# Editing a minibinder against a putative Se/S carrier protein

The target is a putative Se/S carrier protein-like domain-containing protein from Lachnospiraceae.

Target sequence, possibly one domain of the protein: MTKYYILFDNHEQAIKLRRDLQNAGIGSVIAPTPREASLCCGVCLRIDEQEYPALERYLKNNASTYRELKKINESFNAKRDSYL

Starting binder sequence: NKKEKEDKKYFKKAVKNVKVPYKFREEMYLKDFINSLFDFAELVIKKFPKNKKYLKKAWKLVDSIISKALHLDPKIMDKVRKKLKKKFDKALKN

Modelled complex:
């Protein structure tokens, strides 16, 4: 399962881009920054694979402030699921 | 010294990073919020396995966050508290 993460320098950037993407009809979820993504801001935007073509087009056509767009191929982790 | 300053900077960053998901706890999926607490615990324990001061500070922070977030799901958050306490207690015995 592939997920895309937009990483930020601060949470104000995350709030603004989330709003802009919502206004453009592009789904995103505010989420904790994954461990693999260095020590950036503690929240990021997570985008499902199906939204990526629209996201890519949006980012090419608009000046948006973010630090990095990262593709992460996630596998199920039974240890993390057991927390619940 | 230089190592102590770097450790303090690292710990402060880790604390800041777990407080940001807490700030968005009402907007975030509960599973994601819970995972952020375990990620913080594992990060601190791995980085500072012998530093009882940082381990105790990290536990107190997590315990406080859980208490302030009980309303999200009291039964699940109490279970999360128990699991995290056990994790920190094990680390503090080293």
């Amino acid at each position: 399962m592939t997920k895309y993460y937009i990483l930020f320098d601060n949470h104000e950037q995350a709030i603004k881009l989330r709003r802009d993407l919502q206004n453009a009809g592009i789904g995103s979820v505010i989420a904790p920054t994954p461990r693999e993504a260095s020590l950036c801001c503690g929240v990021c935007l997570r985008i499902d694979e199906q939204e990526y073509p629209a996201l890519e087009r949006y980012l090419k056509n608009n000046a948006s402030t973010y630090r990095e767009l990262k593709k992460i191929n996630e596998s199920f982790n039974a240890k993390r699921d057991s927390y619940l | 010294n230089k190592k102590e300053k770097e450790d303090k900077k690292y710990f402060k960053k880790a604390v800041k990073n777990v407080k940001v998901p807490y700030k968005f706890r009402e907007e975030m999926y509960l599973k994601d919020f819970i995972n952020s607490l375990f990620d913080f615990a594992e990060l601190v324990i791995k980085k500072f396995p012998k530093n009882k001061k940082y381990l105790k500070k990290a536990w107190k922070l997590v315990d406080s966050i859980i208490s302030k977030a009980l309303h999200l799901d009291p039964k699940i958050m109490d279970k999360v508290r128990k699991k995290l306490k056990k994790k920190f207690d094990k680390a503090l015995k080293n």

Every structure and outcome described here is a computed prediction, and none comes from measurement.

## Ser36 to Arg

What happens when the binder's Ser36, which rests against target Pro32 from helix 2, becomes arginine? The variant is inferior by the score to the parent, meaning the best design so far, and is dropped. No reliable binding arrangement emerges, perhaps because a long, positive side chain fits poorly near target Arg35.

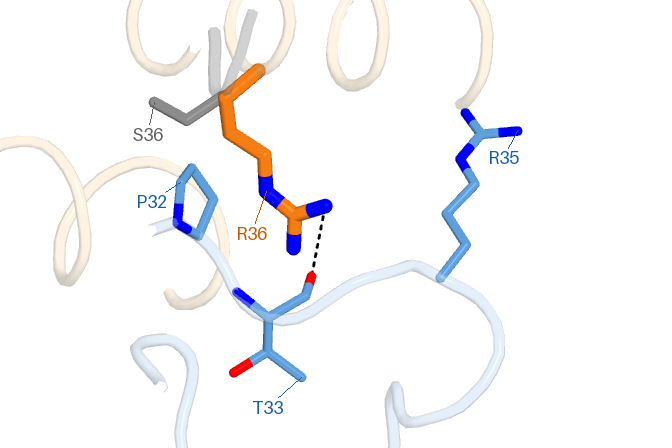
Ser36 to Arg, with the old side chain gray, the new one orange, and target Pro32, Thr33 and Arg35 blue. Throughout, dashed lines are the polar contacts of just the one model drawn; the discussion ignores those that don't recur across predictions.

## Phe38 to Arg

Binder Phe38, in helix 2, lies against target Tyr83. Can arginine take its place? The edit is expected to reduce affinity greatly. The binder cannot be placed with confidence, which may reflect the cost of putting a charge into a nonpolar contact.

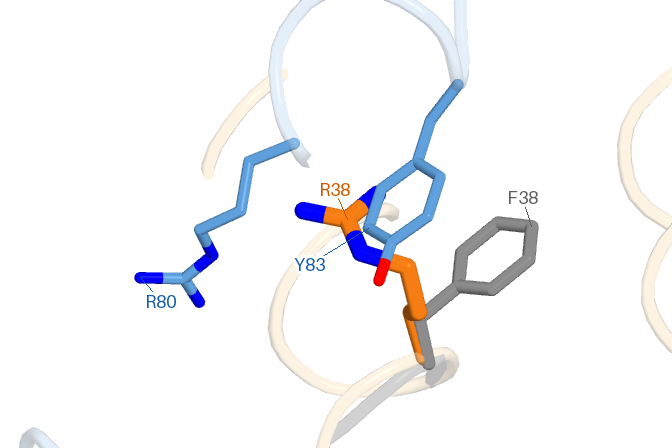
Phe38 to Arg, overlaid on the parent's pose, with target Arg80 and Tyr83.

## Pro74 to Lys

Pro74, in binder helix 4, has no lasting contact with the target. What does lysine do here? It is predicted to be severely damaging, and the complex becomes uncertain. Contacts do not explain this, though proline's rigid backbone might help shape the binder.

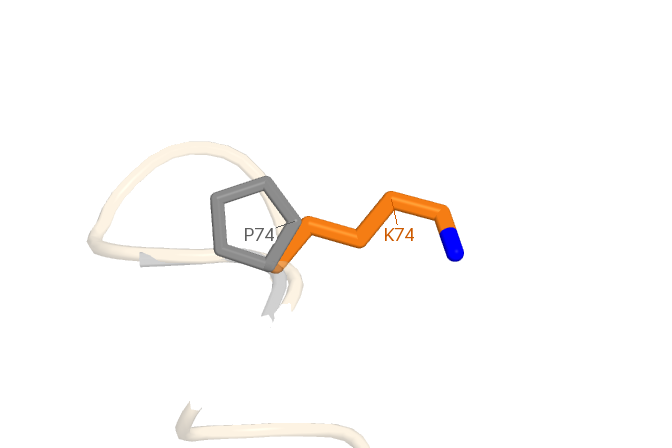
Pro74 to Lys, overlaid on the parent's pose, with no target residue near enough to draw.

## Ser36 to Ile

How does isoleucine compare with the binder's Ser36 against target Pro32? The two are about level by the score, so the parent stays. Ile36 also touches Pro32, while binder Val20 loses target Gly42 and binder Pro21 loses Pro32. The serine hydroxyl appears dispensable.

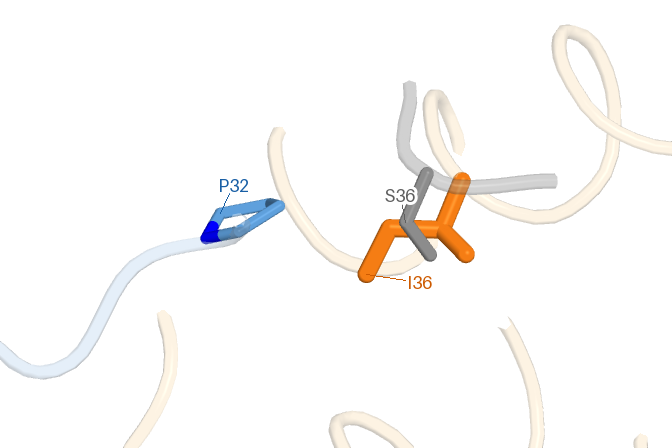
Ser36 to Ile beside target Pro32.

## Lys13 to Phe and Lys31 to Trp

Binder Lys13, in helix 1, grazes target Leu39 and Cys40. Lys31, in binder helix 2, forms a salt bridge with target Asp81 and touches Leu84. What if they become phenylalanine and tryptophan? The pair is expected to reduce affinity, and no dependable pose results. Losing the salt bridge could contribute, but neither edit is tested alone.

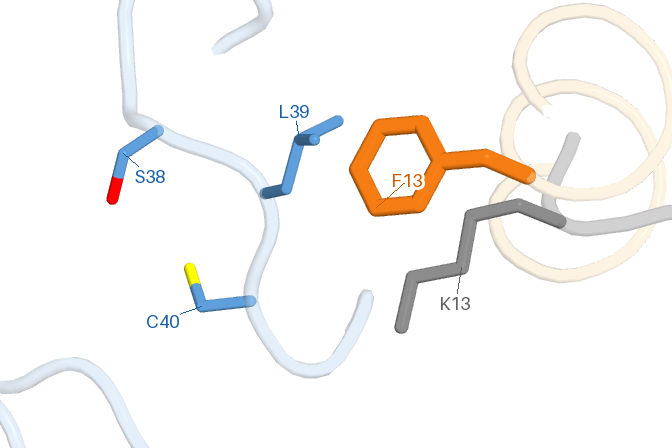
Lys13 to Phe with target Ser38, Leu39 and Cys40.

## Tyr29 to Gln

Can glutamine stand in for Tyr29, a binder loop residue that leans on target Val29? By the score, this variant is far inferior. Its placement is unresolved, suggesting that a flexible amide cannot replace the broad ring against this nonpolar strand residue.

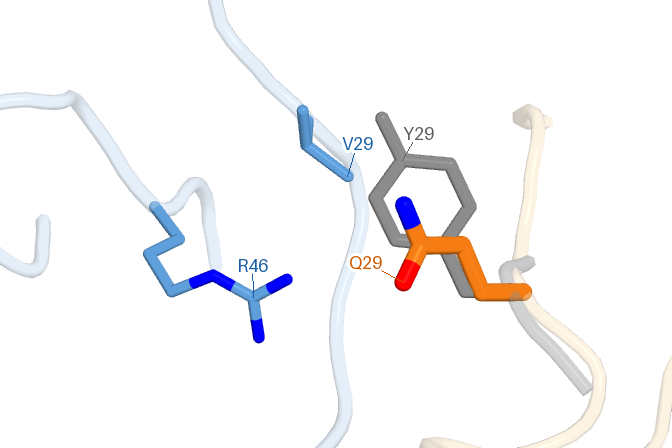
Tyr29 to Gln, overlaid on the parent's pose, with target Val29 and Arg46.

## Met28 to Phe and Asp39 to Glu

The binder's loop residue Met28 covers target Ala31 and Pro32, while its Asp39, in helix 2, forms salt bridges with target Arg35 and Arg80. What follows from phenylalanine at 28 and glutamate at 39? Together they are predicted to be highly damaging, leaving no trustworthy pose. Both keep their chemical class, so shape or reach may be at fault at either position.

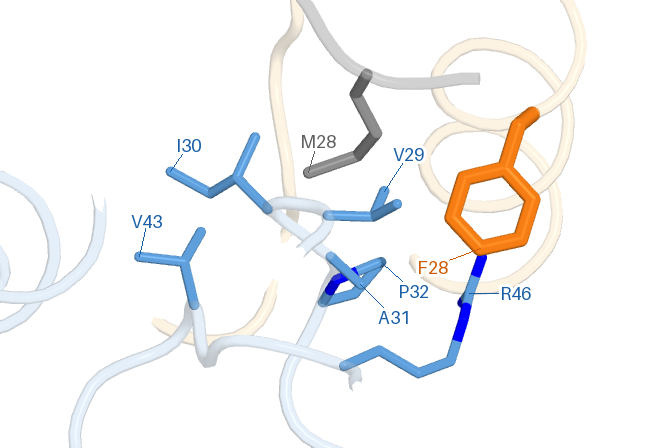
Met28 to Phe, overlaid on the parent's pose, with target Ile30, Ala31, Pro32 and their neighbours.

## Pro21 to Val

Pro21, in binder helix 1, meets target Pro32, Gly42 and Val43. How does valine fare? It is expected to enhance affinity greatly, and this variant becomes the parent.

Val21 keeps only the Pro32 contact, and binder Val20 loses target Gly42. However, binder Lys13 and Asn17 gain hydrogen bonds to the target backbone at Cys40 and Gly42, respectively, and binder Lys23 gains one to target His11. Proline cannot donate a helical hydrogen bond, so replacing it plausibly lets the helix settle better along the target.

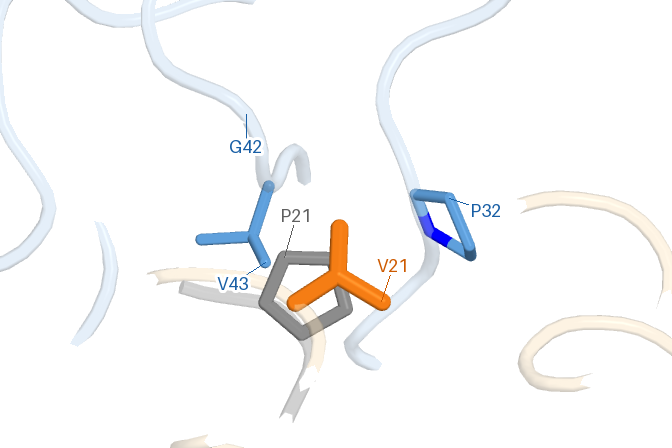
Pro21 to Val with target Pro32, Gly42 and Val43.

## Lys31 to Val and Asn35 to Lys

In this parent's helix 2, Lys31 has no consistent target partner, and Asn35 touches target Arg80. What do valine at 31 and lysine at 35 bring? The pair is predicted to be tolerated, without gain, and is not kept. Val31 reaches target Leu84, while Lys35 puts a like charge against Arg80, so packing and repulsion may cancel.

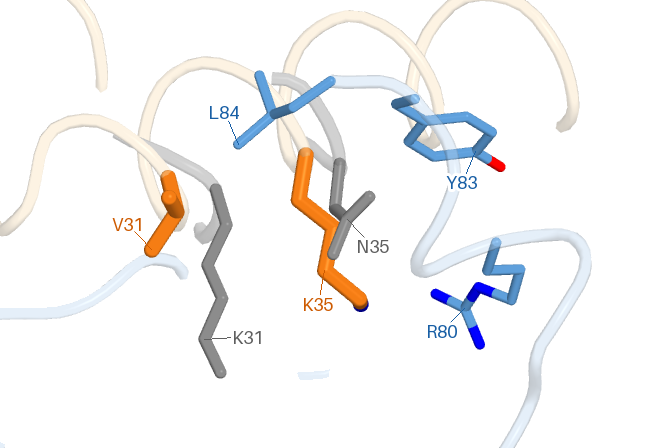
Asn35 to Lys and Lys31 to Val with target Arg80, Tyr83 and Leu84.

## Ser36 to Gly

What if glycine removes the side chain that binder Ser36 sets against target Pro32? Predicted affinity hardly moves, and serine stays. Gly36 only brushes Pro32, binder Asp32 loses that contact, and binder Phe38 picks up target Arg80. The side chain at 36 seems to contribute little.

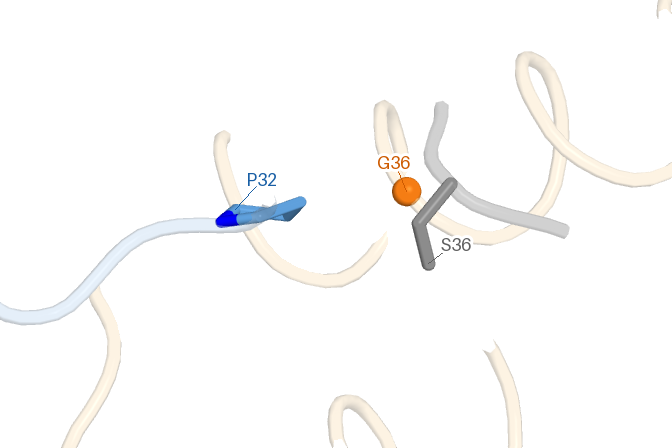
Ser36 to Gly beside target Pro32.

## Lys57 to Glu

Lys57, in binder helix 3, makes no regular target contact. Does reversing its charge with glutamate matter? The score is essentially unchanged, and the parent stands. Glu57 finds no partner either, probably being too distant.

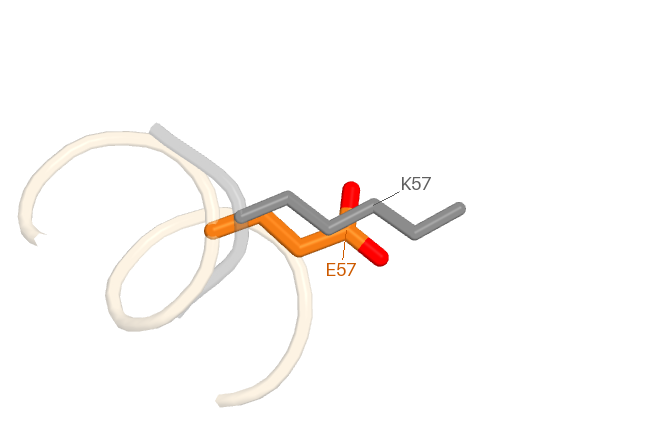
Lys57 to Glu, with no target residue near enough to draw.

## Phe38 to Ile

Can isoleucine replace the binder's Phe38 against target Tyr83? The edit is predicted to be tolerated, though not advantageous, and is left behind. Ile38 preserves the contact. Given the arginine result in the earlier parent, nonpolar character seems more important here than an aromatic ring.

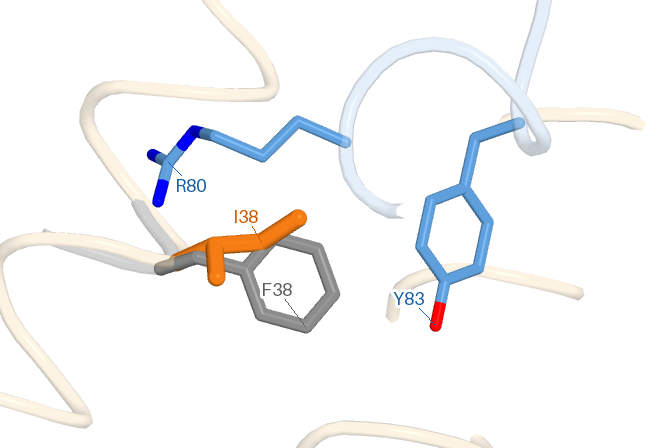
Phe38 to Ile with target Arg80 and Tyr83.

## Lys23 to Ser and Leu30 to Val

Binder Lys23, in helix 1, hydrogen-bonds to target His11, whereas binder Leu30, in helix 2, lacks a stable target contact. What comes of shortening them to serine and valine? Expected affinity is about the same, and neither edit is retained. Neither new residue engages the target, and binder Asn35 loses target Arg80. The bond to His11 therefore looks nonessential.

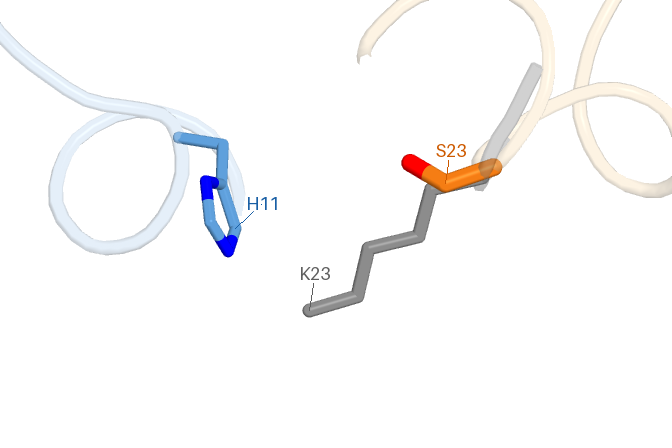
Lys23 to Ser with target His11.

## Asn17 to Leu

Asn17, in binder helix 1, hydrogen-bonds to the target backbone at Ser38 and Gly42 and nestles against Gly42. How does leucine compare? It is inferior by the score.

Leu17 touches target Cys41 and Gly42, binder Val20 regains Gly42, and binder Glu42 gains a hydrogen bond to target Tyr83. Yet leucine cannot make the amide's bonds, and binder Lys13 loses its own to target Cys40. The new contacts apparently fail to repay those losses.

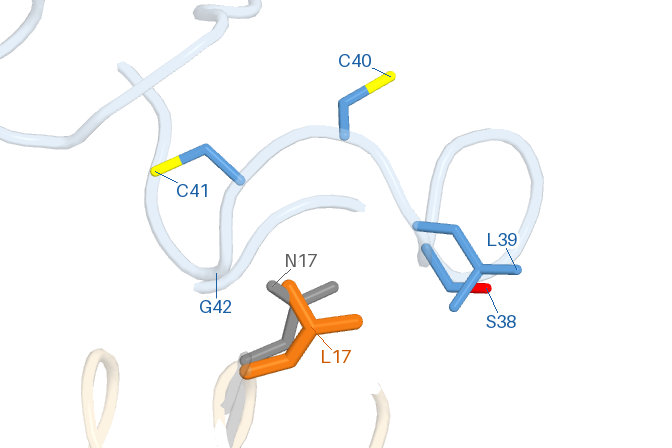
Asn17 to Leu beside the target loop from Ser38 to Gly42.

## Val80 to Ala

Val80, in binder helix 4, has no persistent target contact. What does trimming it to alanine do? The edit is predicted to be advantageous and is carried forward.

Ala80 merely grazes target Leu84, but binder Phe38 now reaches Leu84, and binder Lys83 shifts its packing there from target Tyr83. Binder Asp39 gains a hydrogen bond to Tyr83. The smaller side chain may let the target's C-terminal end sit more snugly between helices 2 and 4.

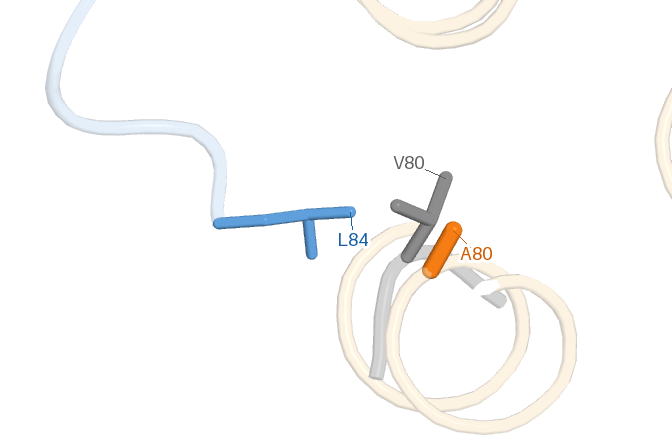
Val80 to Ala with target Leu84.

## Val21 to Tyr and Asp32 to Tyr

The binder's Val21 and its helix 2 residue Asp32 both touch target Pro32, and Asp32 forms a salt bridge with target Arg46. What if both become tyrosine? This is expected to reduce affinity sharply, and the variant has no convincing placement. Crowding around Pro32 or loss of the salt bridge could be responsible, but the edits cannot be separated.

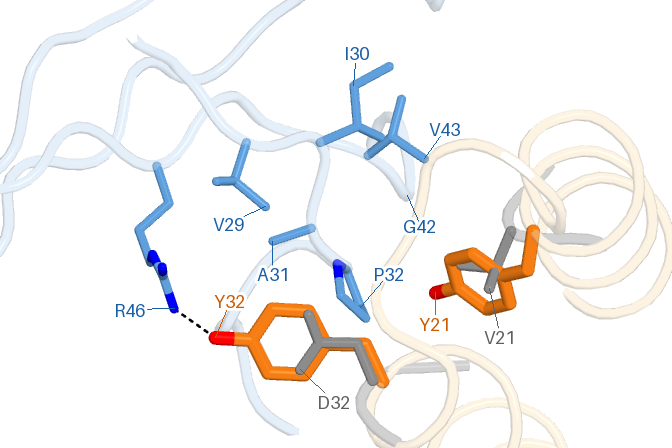
Asp32 to Tyr and Val21 to Tyr with target residues including Pro32, Val43 and Arg46.

## Lys79 to Glu

Binder Lys79, in helix 4, lies alongside target Leu84. Does glutamate behave differently? The variant roughly matches the parent by the score and is not adopted. Glu79 keeps the contact, which probably depends on the side chain's carbon stem more than its charge.

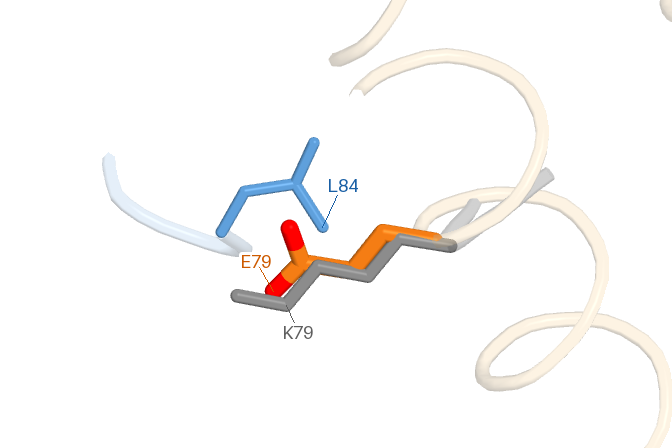
Lys79 to Glu with target Leu84.

## Leu43 to Glu and Lys46 to Glu

In binder helix 2, Leu43 skims target Arg35, and Lys46 has no settled target partner. What is the effect of glutamate at both? The variant is superior by the score, and both edits are kept.

Glu43 lies against Arg35, Glu46 forms a salt bridge with it, and binder Lys23 gains packing against target His11. Added negative charge likely suits the arginine, although neither edit can be credited alone.

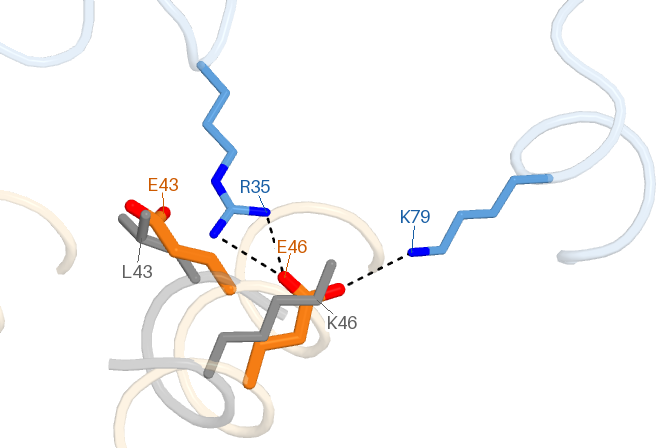
Lys46 to Glu and Leu43 to Glu with target Arg35 and Lys79.

## What this target wants from a binder

The best design combines Pro21 to Val, Val80 to Ala, Leu43 to Glu and Lys46 to Glu. It is far superior to the start by the score, with a confidently predicted interface.

Final binder sequence: NKKEKEDKKYFKKAVKNVKVVYKFREEMYLKDFINSLFDFAEEVIEKFPKNKKYLKKAWKLVDSIISKALHLDPKIMDKARKKLKKKFDKALKN

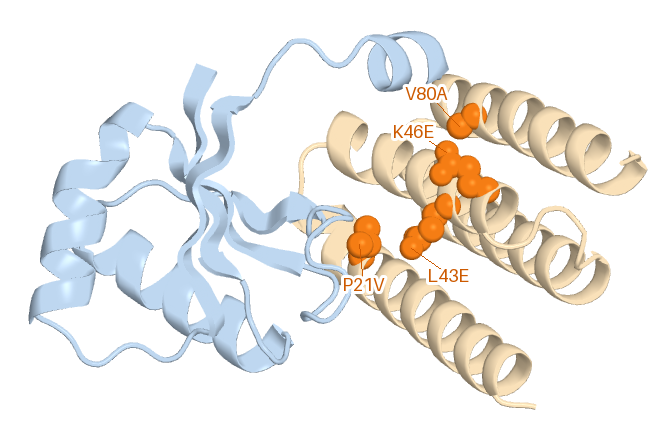
The final complex, with the target pale blue, the binder pale orange and side chains that differ from the start as orange spheres.

Along binder helix 1, the predictions favor valine over proline at 21, and a hydrogen-bonding Asn17 facing the target's loop backbone. Binder Phe24, never edited, covers target His11, Ile15, Ile30 and Val43. The binder's Met28 and aromatic Tyr29 cover the target strand from Val29 to Pro32, while its acidic Asp32 pairs with target Arg46.

Around target Tyr83 and Leu84, they favor a nonpolar residue at binder position 38 and a small one at 80. Near target Arg35, they favor glutamates at binder positions 43 and 46, taken together.

Binder edits to avoid, on these predictions, are arginine at 36 or 38, leucine at 17, glutamine at 29 and lysine in place of Pro74. The same holds for the pairs Phe13 with Trp31, Phe28 with Glu39, and Tyr21 with Tyr32.